# Side-chain substitutions in a minibinder against Yersinia pestis low calcium response locus protein R

The target is low calcium response locus protein R from Yersinia pestis, the plague bacterium. The sequence used here may represent a single domain of the protein.

Target sequence: MMADPLIPWLTEHGLVCHPHTLSGTPISLGSAFQLAGLKLAWRVEIEQRRVWIVLIQRVEQRRGLKNPFAALYMLANAARAVLGPDYYLYGNVDVLAGSSLSTQRLAHFYRRWTGAKELSTGWFSLKVSQVITLSNMKKRQNNGFA

The binding site spans several strands and their neighboring loops and short helices. One part offers the aliphatic side chains of Leu22, Ile27 and Leu29, and another the aromatic rings of Trp52, Tyr90 and Trp123. Arg43, Glu45 and Arg50 add charge, while Lys117, Leu119 and Ser125 extend the surface near Trp123.

The binder is a helical miniprotein of 87 residues.

Starting binder sequence: SLEEEKFNKYFSKEEIIEKAKEDGKLLENDPQKFARKVQKYELKGVKKALKKGVDPQFVADVIMKAFSDEIEKFIEREEEKELKLLN

In silico complex, binder last:
């Protein structure tokens, strides 16, 4: 619990990380950074080879979040680089309080990132190695492959 | 460990696991309520730890692991159901 293993990598990539604490206490629930107007909090559970997305919260009150998935993509890249390809990211799109993302956009994102499966109740799991695979499928779609 | 021995005087991992299983029934239909219950239980556990001289971070970590385990089991079951429907 001393230090999150992703923080050095995230810091090298320009992000400022800080503890995410239980409300009104110094007790750490994980770590967080801000990117593209969103706060993303996570926790690594090494023995279980998983990363929990504890919170995604809008911290910018203005319209026009440029890339609402940027924080998740950055976290997935950090996890793949630091922890390896066998880790999973877990979360729930309905728990994302304060997000400007619509339920339809979140469902579309989840389907694309998990290989077009839609899990009921907004839960998702994403193997970090698949983040690159989903990006490669997007490049094929952009080249006229639908 | 010394922290685990102190924990066991006032807390039960088995009770925490049973709480996680009970609240886990909400995962399918009311994940926001599940999340609120987890936070409330974590805070309650931390407050008790402070009163009893148990490491509150250790208590929070035990609670978070128990609930994370139940979420992972739920997700695995949901993924298995969807695979069977597709095949």
């Amino acid at each position: 619990m001393m230090a999150d293993p992703l923080i050095p990598w995230l810091t090298e990539h320009g992000l400022v990380c800080h503890p995410h604490t239980l409300s009104g206490t110094p007790i750490s629930l994980g770590s967080a950074f801000q990117l593209a107007g969103l706060k993303l909090a996570w926790r690594v559970e090494i023995e279980q080879r998983r990363v929990w997305i504890v919170l995604i919260q809008r911290v910018e009150q203005r319209r026009g979040l440029k890339n609402p998935f940027a924080a998740l993509y950055m976290l997935a890249n950090a996890a793949r680089a630091v922890l390896g390809p066998d880790y999973y990211l877990y979360g729930n799109v309905d728990v994302l309080a304060g997000s400007s993302l619509s339920t339809q956009r979140l469902a579309h994102f989840y389907r694309r990132w998990t290989g077009a499966k839609e899990l009921s109740t907004g839960w998702f799991s994403l193997k970090v190695s698949q983040v690159i695979t989903l990006s490669n499928m997007k490049k094929r779609q952009n080249n006229g492959f639908a | 460990s010394l922290e685990e021995e102190k924990f066991n005087k006032y807390f039960s991992k088995e009770e925490i696991i049973e709480k996680a299983k009970e609240d886990g029934k909400l995962l399918e239909n009311d994940p926001q309520k599940f999340a609120r219950k987890v936070q409330k239980y974590e805070l309650k556990g931390v407050k008790k730890a402070l009163k009893k001289g148990v490491d509150p971070q250790f208590v929070a970590d035990v609670i978070m692991k128990a609930f994370s385990d139940e979420i992972e089991k739920f997700i695995e079951r949901e993924e298995e159901k969807e695979l069977k429907l597709l095949n």

All structures here are computer models, and every effect on binding is predicted from them, with nothing measured. Each variant is made from, and compared with, the best design so far, called the baseline.

## Glu80→Lys

Glu80→Lys is predicted to be tolerated, and the starting design remains the baseline. This position lies on binder helix 4, which supplies most of the interface, but neither side chain keeps a contact with the target. That probably explains why reversing the charge matters so little.

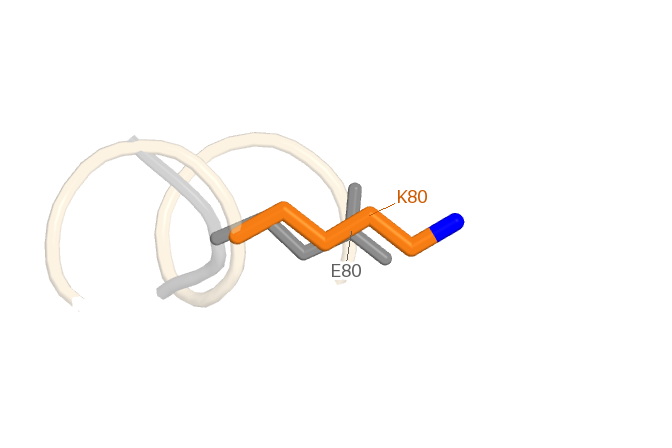
Close-up of Glu80→Lys, with the old side chain gray and the new one orange; target residues, blue in close-ups, are too distant to appear here. The close-ups each come from a single predicted structure, whose polar contacts are dashed; some don't hold up in repeat predictions, and the text doesn't count them.

## Glu72→Gln

Glu72→Gln is predicted to boost binding and becomes part of the baseline. On helix 4, the glutamate forms a salt bridge with target Arg50 and both hydrogen-bonds to and rests against target Tyr90. Glutamine hydrogen-bonds to Arg50 and stays against the Tyr90 ring without bonding to it. Binder Ile75 and Glu78 gain contact with target Leu119, while binder Ser68 loses its hydrogen bond to target Glu45. Because binder Asp69 already pairs with Arg50, a neutral amide may suit this spot better than a second, partly buried carboxylate.

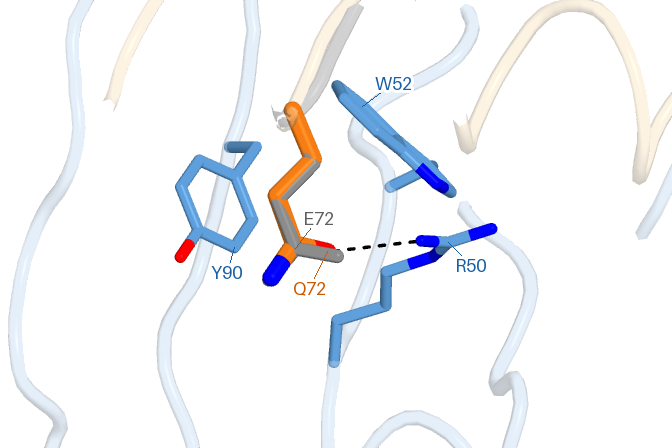
Glu72→Gln with target Arg50, Trp52 and Tyr90.

## Pro56→Arg

The Pro56→Arg variant ranks level with the baseline and is not carried forward. Proline, early in helix 4, lies against target Ile27, and arginine does the same, plausibly through the hydrocarbon part of its side chain. Contacts added elsewhere, including binder Glu28 against target Thr121, bring no evident benefit.

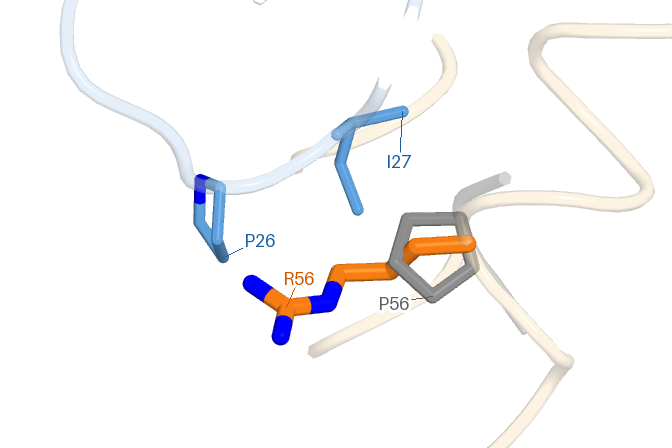
Pro56→Arg beside target Pro26 and Ile27.

## Ser1→Asn

Ser1→Asn is expected to leave affinity unchanged, so serine stays. The binder's first residue sits in a loop and has no lasting contact with the target in either form.

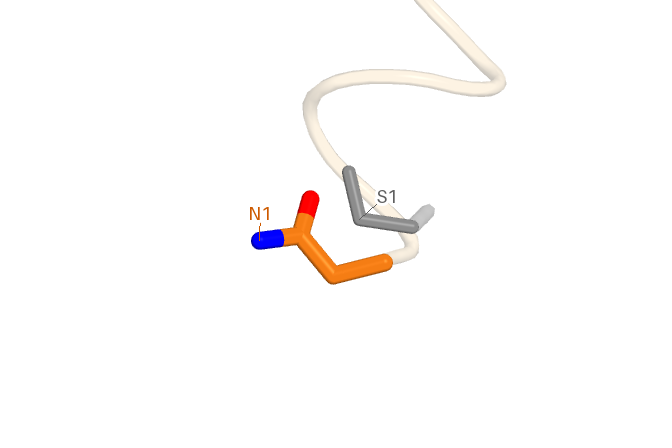
Ser1→Asn, with no target residue near enough to show.

## Ile71→Met

Ile71→Met is predicted to be slightly advantageous and joins Gln72 in the baseline. Both side chains reach from helix 4 to target Trp52 and Trp123, so the contacts alone do not explain the gain. Methionine is unbranched and flexible, and its polarizable sulfur interacts well with aromatic rings, which may allow a somewhat closer fit.

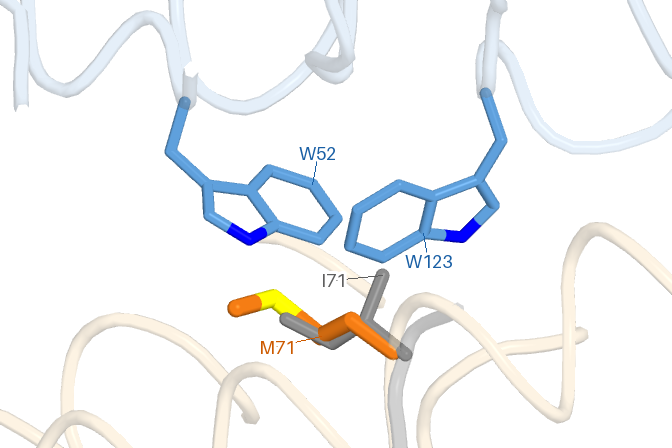
Ile71→Met with target Trp52 and Trp123.

## Ala60→Val

Ala60→Val is expected to enhance affinity, and the baseline now carries it along with Met71 and Gln72. Alanine at this helix 4 position only grazes target Ile27, whereas valine sits against it. The added methyl groups probably fill a small gap beside the target's aliphatic patch and bury more nonpolar surface.

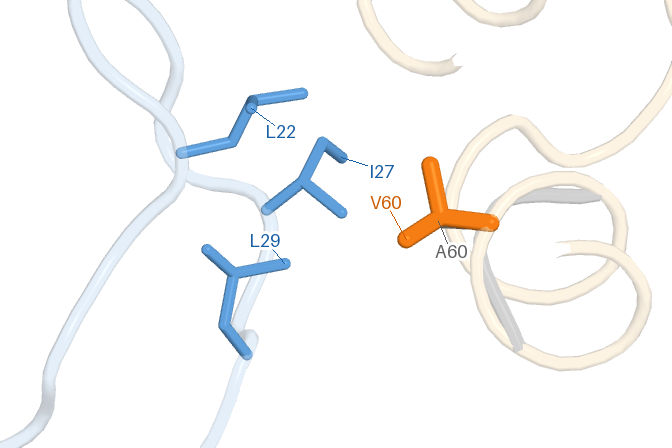
Ala60→Val near target Leu22, Ile27 and Leu29.

## Lys65→Asn

Predicted binding is essentially unchanged by Lys65→Asn, and the baseline stands. The helix 4 lysine only brushes target Glu45, Gln48 and Arg50, while asparagine makes a hydrogen bond to Gln48. Binder Gln72 and Glu76 also gain hydrogen bonds to target Tyr90, but binder Ser68 loses its hold on target Glu45 and Trp52. These gains and losses may cancel.

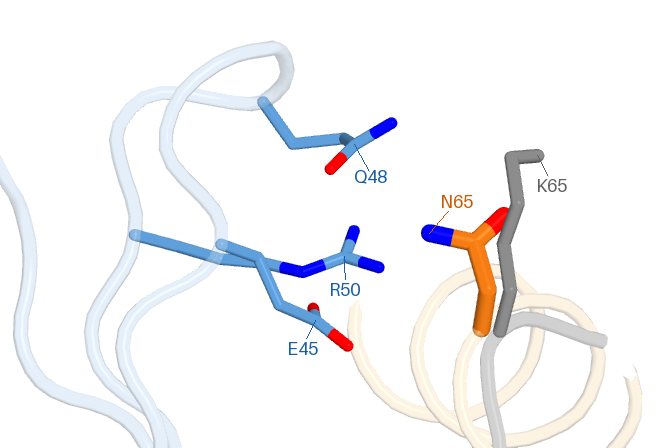
Lys65→Asn with target Glu45, Gln48 and Arg50.

## Gln57→Thr

Gln57→Thr is predicted to be tolerated but is not adopted. Glutamine, early in helix 4, lies against target Ser28 and hydrogen-bonds to its backbone. The shorter threonine gives this up and only skims target Met1 and Ile27. Elsewhere, binder Leu27 and Glu28 gain backbone hydrogen bonds with the target loop containing Ser120 and Thr121. Either these compensate, or the Ser28 interaction contributes little.

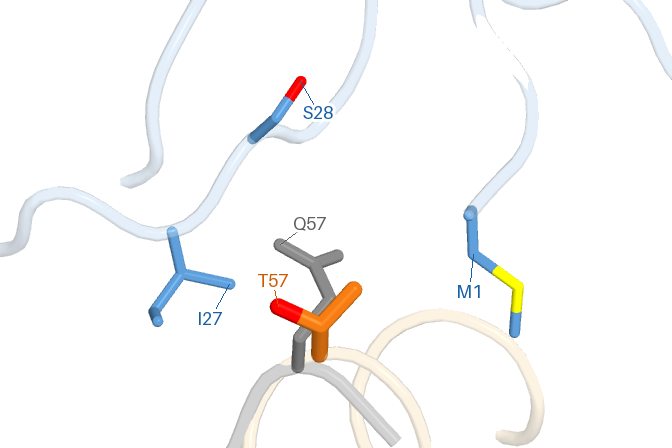
Gln57→Thr with target Met1, Ile27 and Ser28.

## Ile75→Tyr

Ile75→Tyr is predicted to destabilize the complex, so isoleucine is retained. From helix 4, it nestles among target Trp52, Tyr90, Leu119 and Trp123. Tyrosine keeps those neighbors, reaches target Gly91, Phe124 and Ser125, and hydrogen-bonds to the backbones of Gly91 and Phe124.

Other interactions suffer, however. Binder Pro31 leaves target Trp123, binder Gln32 loses its hydrogen bond to the backbone of target Asp94, and binder Glu79 trades its hydrogen bond to target Ser125 for a salt bridge with target Lys117. The larger ring may shift how the binder sits, at a cost that richer local contacts do not repay.

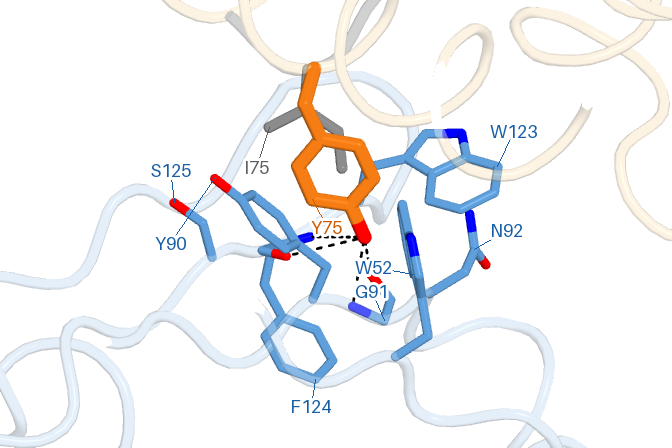
Ile75→Tyr among target residues including Trp52, Tyr90, Gly91, Trp123 and Phe124.

## Ser68→Thr

With Ser68→Thr, the design ranks about the same, and the baseline keeps serine. This helix 4 residue hydrogen-bonds to target Arg43, Glu45 and Trp52 and touches the Trp52 ring. Threonine preserves the ring contact and hydrogen-bonds to target Glu45 and Arg50, while binder Ile75 slips away from Trp52. Either small hydroxyl side chain seems able to find partners in this polar cluster.

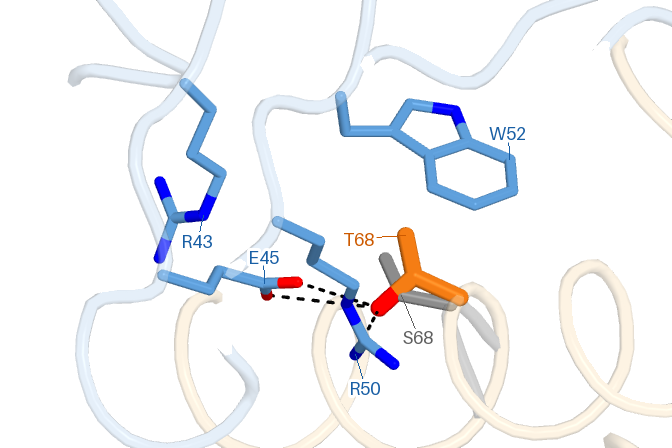
Ser68→Thr with target Arg43, Glu45, Arg50 and Trp52.

## Glu79→Met

Glu79→Met is predicted to be severely damaging and is left out of the baseline. The glutamate, late in helix 4, lies against target Lys117 and Leu119 and hydrogen-bonds to target Ser125. The methionine variant cannot be placed reliably on the target, so its contacts are unknown. Losing a good hydrogen-bond acceptor, together with a negative charge near Lys117, is a plausible cause.

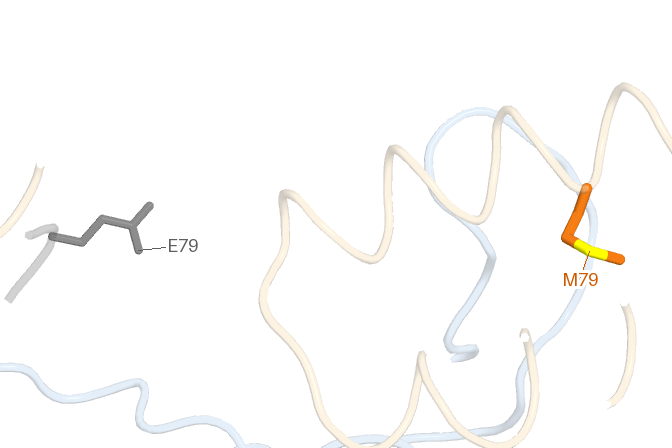
Glu79→Met, with the old binder superimposed on the new pose and no target residue close enough to draw.

## Glu78→Met

Glu78→Met is predicted to be neutral for binding, and the baseline is unchanged. Both side chains extend from helix 4 to target Leu119, suggesting that this contact needs no charge. Binder Glu82 gains hydrogen bonds to target Ser120, while binder Ser68 loses its contacts with target Glu45 and Trp52. The same chemical exchange thus fares very differently at adjacent positions, perhaps because Glu78 has no hydrogen bond with the target to lose.

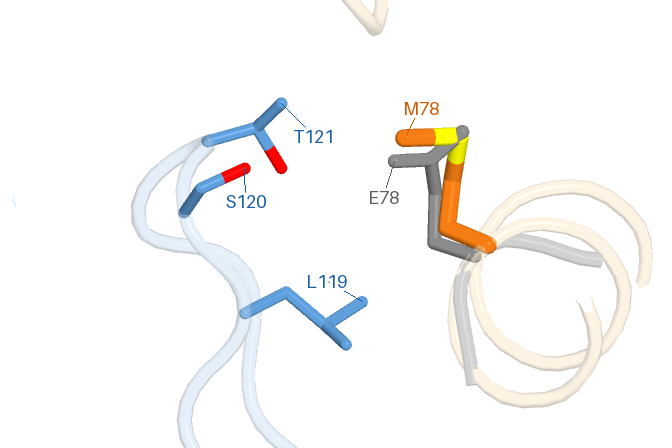
Glu78→Met beside target Leu119, Ser120 and Thr121.

## Leu86→Phe

Leu86→Phe ranks neither better nor worse and is not kept. Leucine, at the end of helix 4, makes no consistent target contact. Phenylalanine reaches target Lys117, while binder Glu78 loses touch with target Leu119. Exchanging one peripheral contact for another appears to make little difference.

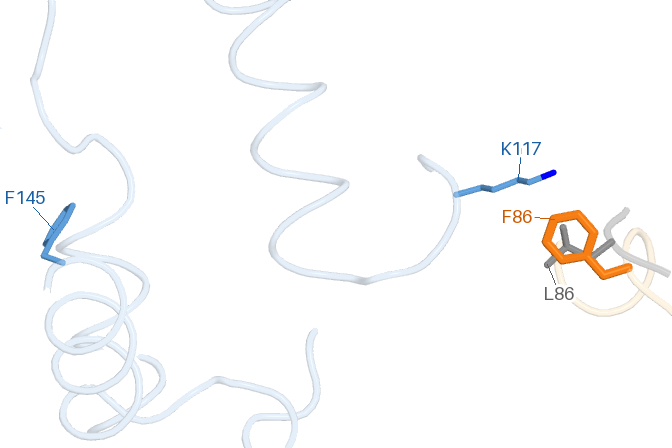
Leu86→Phe with target Lys117 and Phe145.

## Lys40→Arg

No appreciable change in affinity is expected from Lys40→Arg, so lysine remains. The substitution preserves a positive charge on helix 3, where neither residue engages the target steadily. Binder Glu79 and Glu82 gain interactions with target Lys117, but these may reflect variation between models more than the substitution itself.

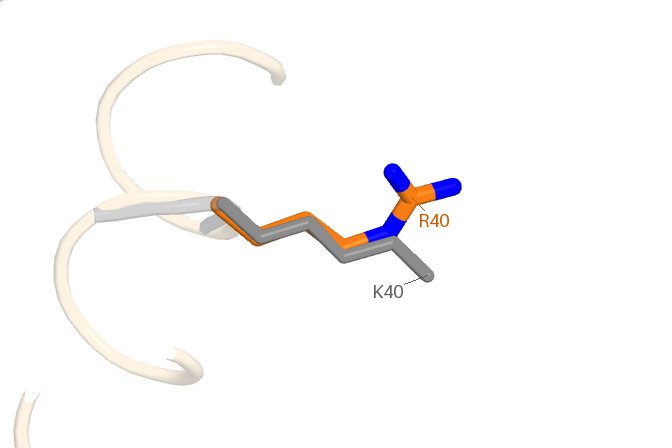
Lys40→Arg, with no target residue within drawing range.

## Val60→Met

Val60→Met is predicted to diminish binding, and valine stays in the baseline. Valine contacts target Ile27, whereas methionine stretches from helix 4 across target Leu22, Ile27 and Leu29. Meanwhile, binder Glu42 loses contact with Leu22, binder Met64 loses Leu29, and binder Gln32 no longer bonds to the backbone of target Asp94. New contacts appear at target Thr121 and Trp123. Taken with the alanine result, this suggests a size optimum: alanine leaves a gap, valine fills it, and methionine displaces its neighbors.

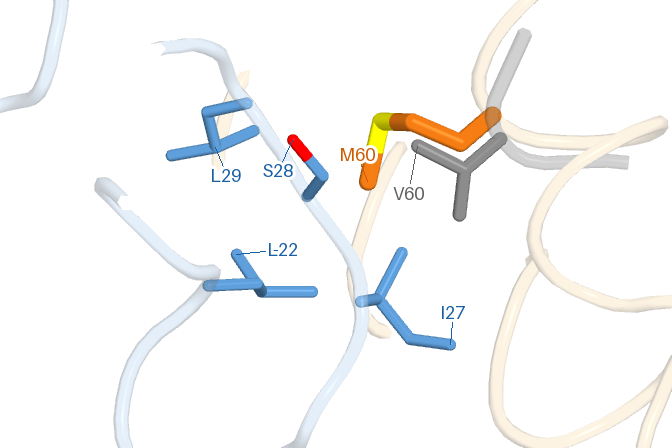
Val60→Met with target Leu22, Ile27, Ser28 and Leu29.

## Ala60→Val + Ile71→Met + Glu72→Gln

The best design overall combines Ala60→Val + Ile71→Met + Glu72→Gln, all on helix 4. It ranks far better than the starting design, although confidence in its modelled interface is only moderate.

Final binder sequence: SLEEEKFNKYFSKEEIIEKAKEDGKLLENDPQKFARKVQKYELKGVKKALKKGVDPQFVVDVIMKAFSDEMQKFIEREEEKELKLLN

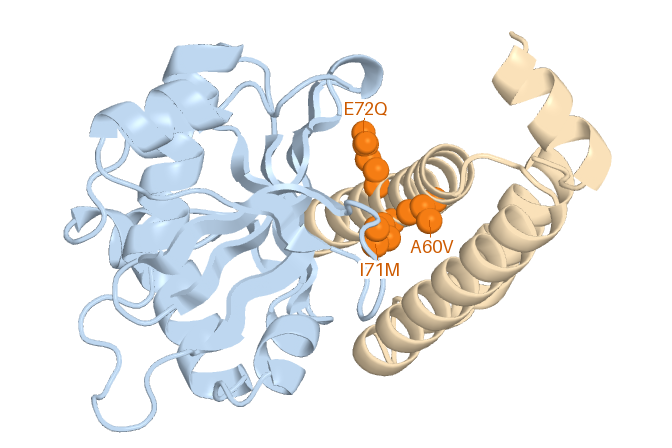
The whole final complex, with the target pale blue, the binder pale orange, and the substituted side chains Val60, Met71 and Gln72 as orange spheres.

## What this target wants from a binder

The predictions favor a long helix that presents well-sized nonpolar side chains to both hydrophobic patches. Against target Ile27, binder position 60 does better with valine than with alanine or methionine. Against target Trp52 and Trp123, methionine has a slight edge over isoleucine at position 71, and isoleucine is preferred to tyrosine at position 75. Binder Leu27, Pro31, Leu43, Met64 and Phe74 also cover these patches in the models, though their contributions are untested.

Among the polar positions, the predictions favor neutral glutamine at 72, with Asp69 supplying the salt bridge to target Arg50. Serine or threonine serves at 68. Glutamate at 79, beside target Lys117 and Ser125, looks especially worth keeping, although methionine is the only alternative examined.

The predictions argue against removing that carboxylate, and against oversized residues at 60 or 75 that add contacts of their own while disturbing others. The substitutions tried at positions 1, 40, 56, 57, 65, 78, 80 and 86 have little predicted effect, suggesting more freedom at the rim of the interface and away from it.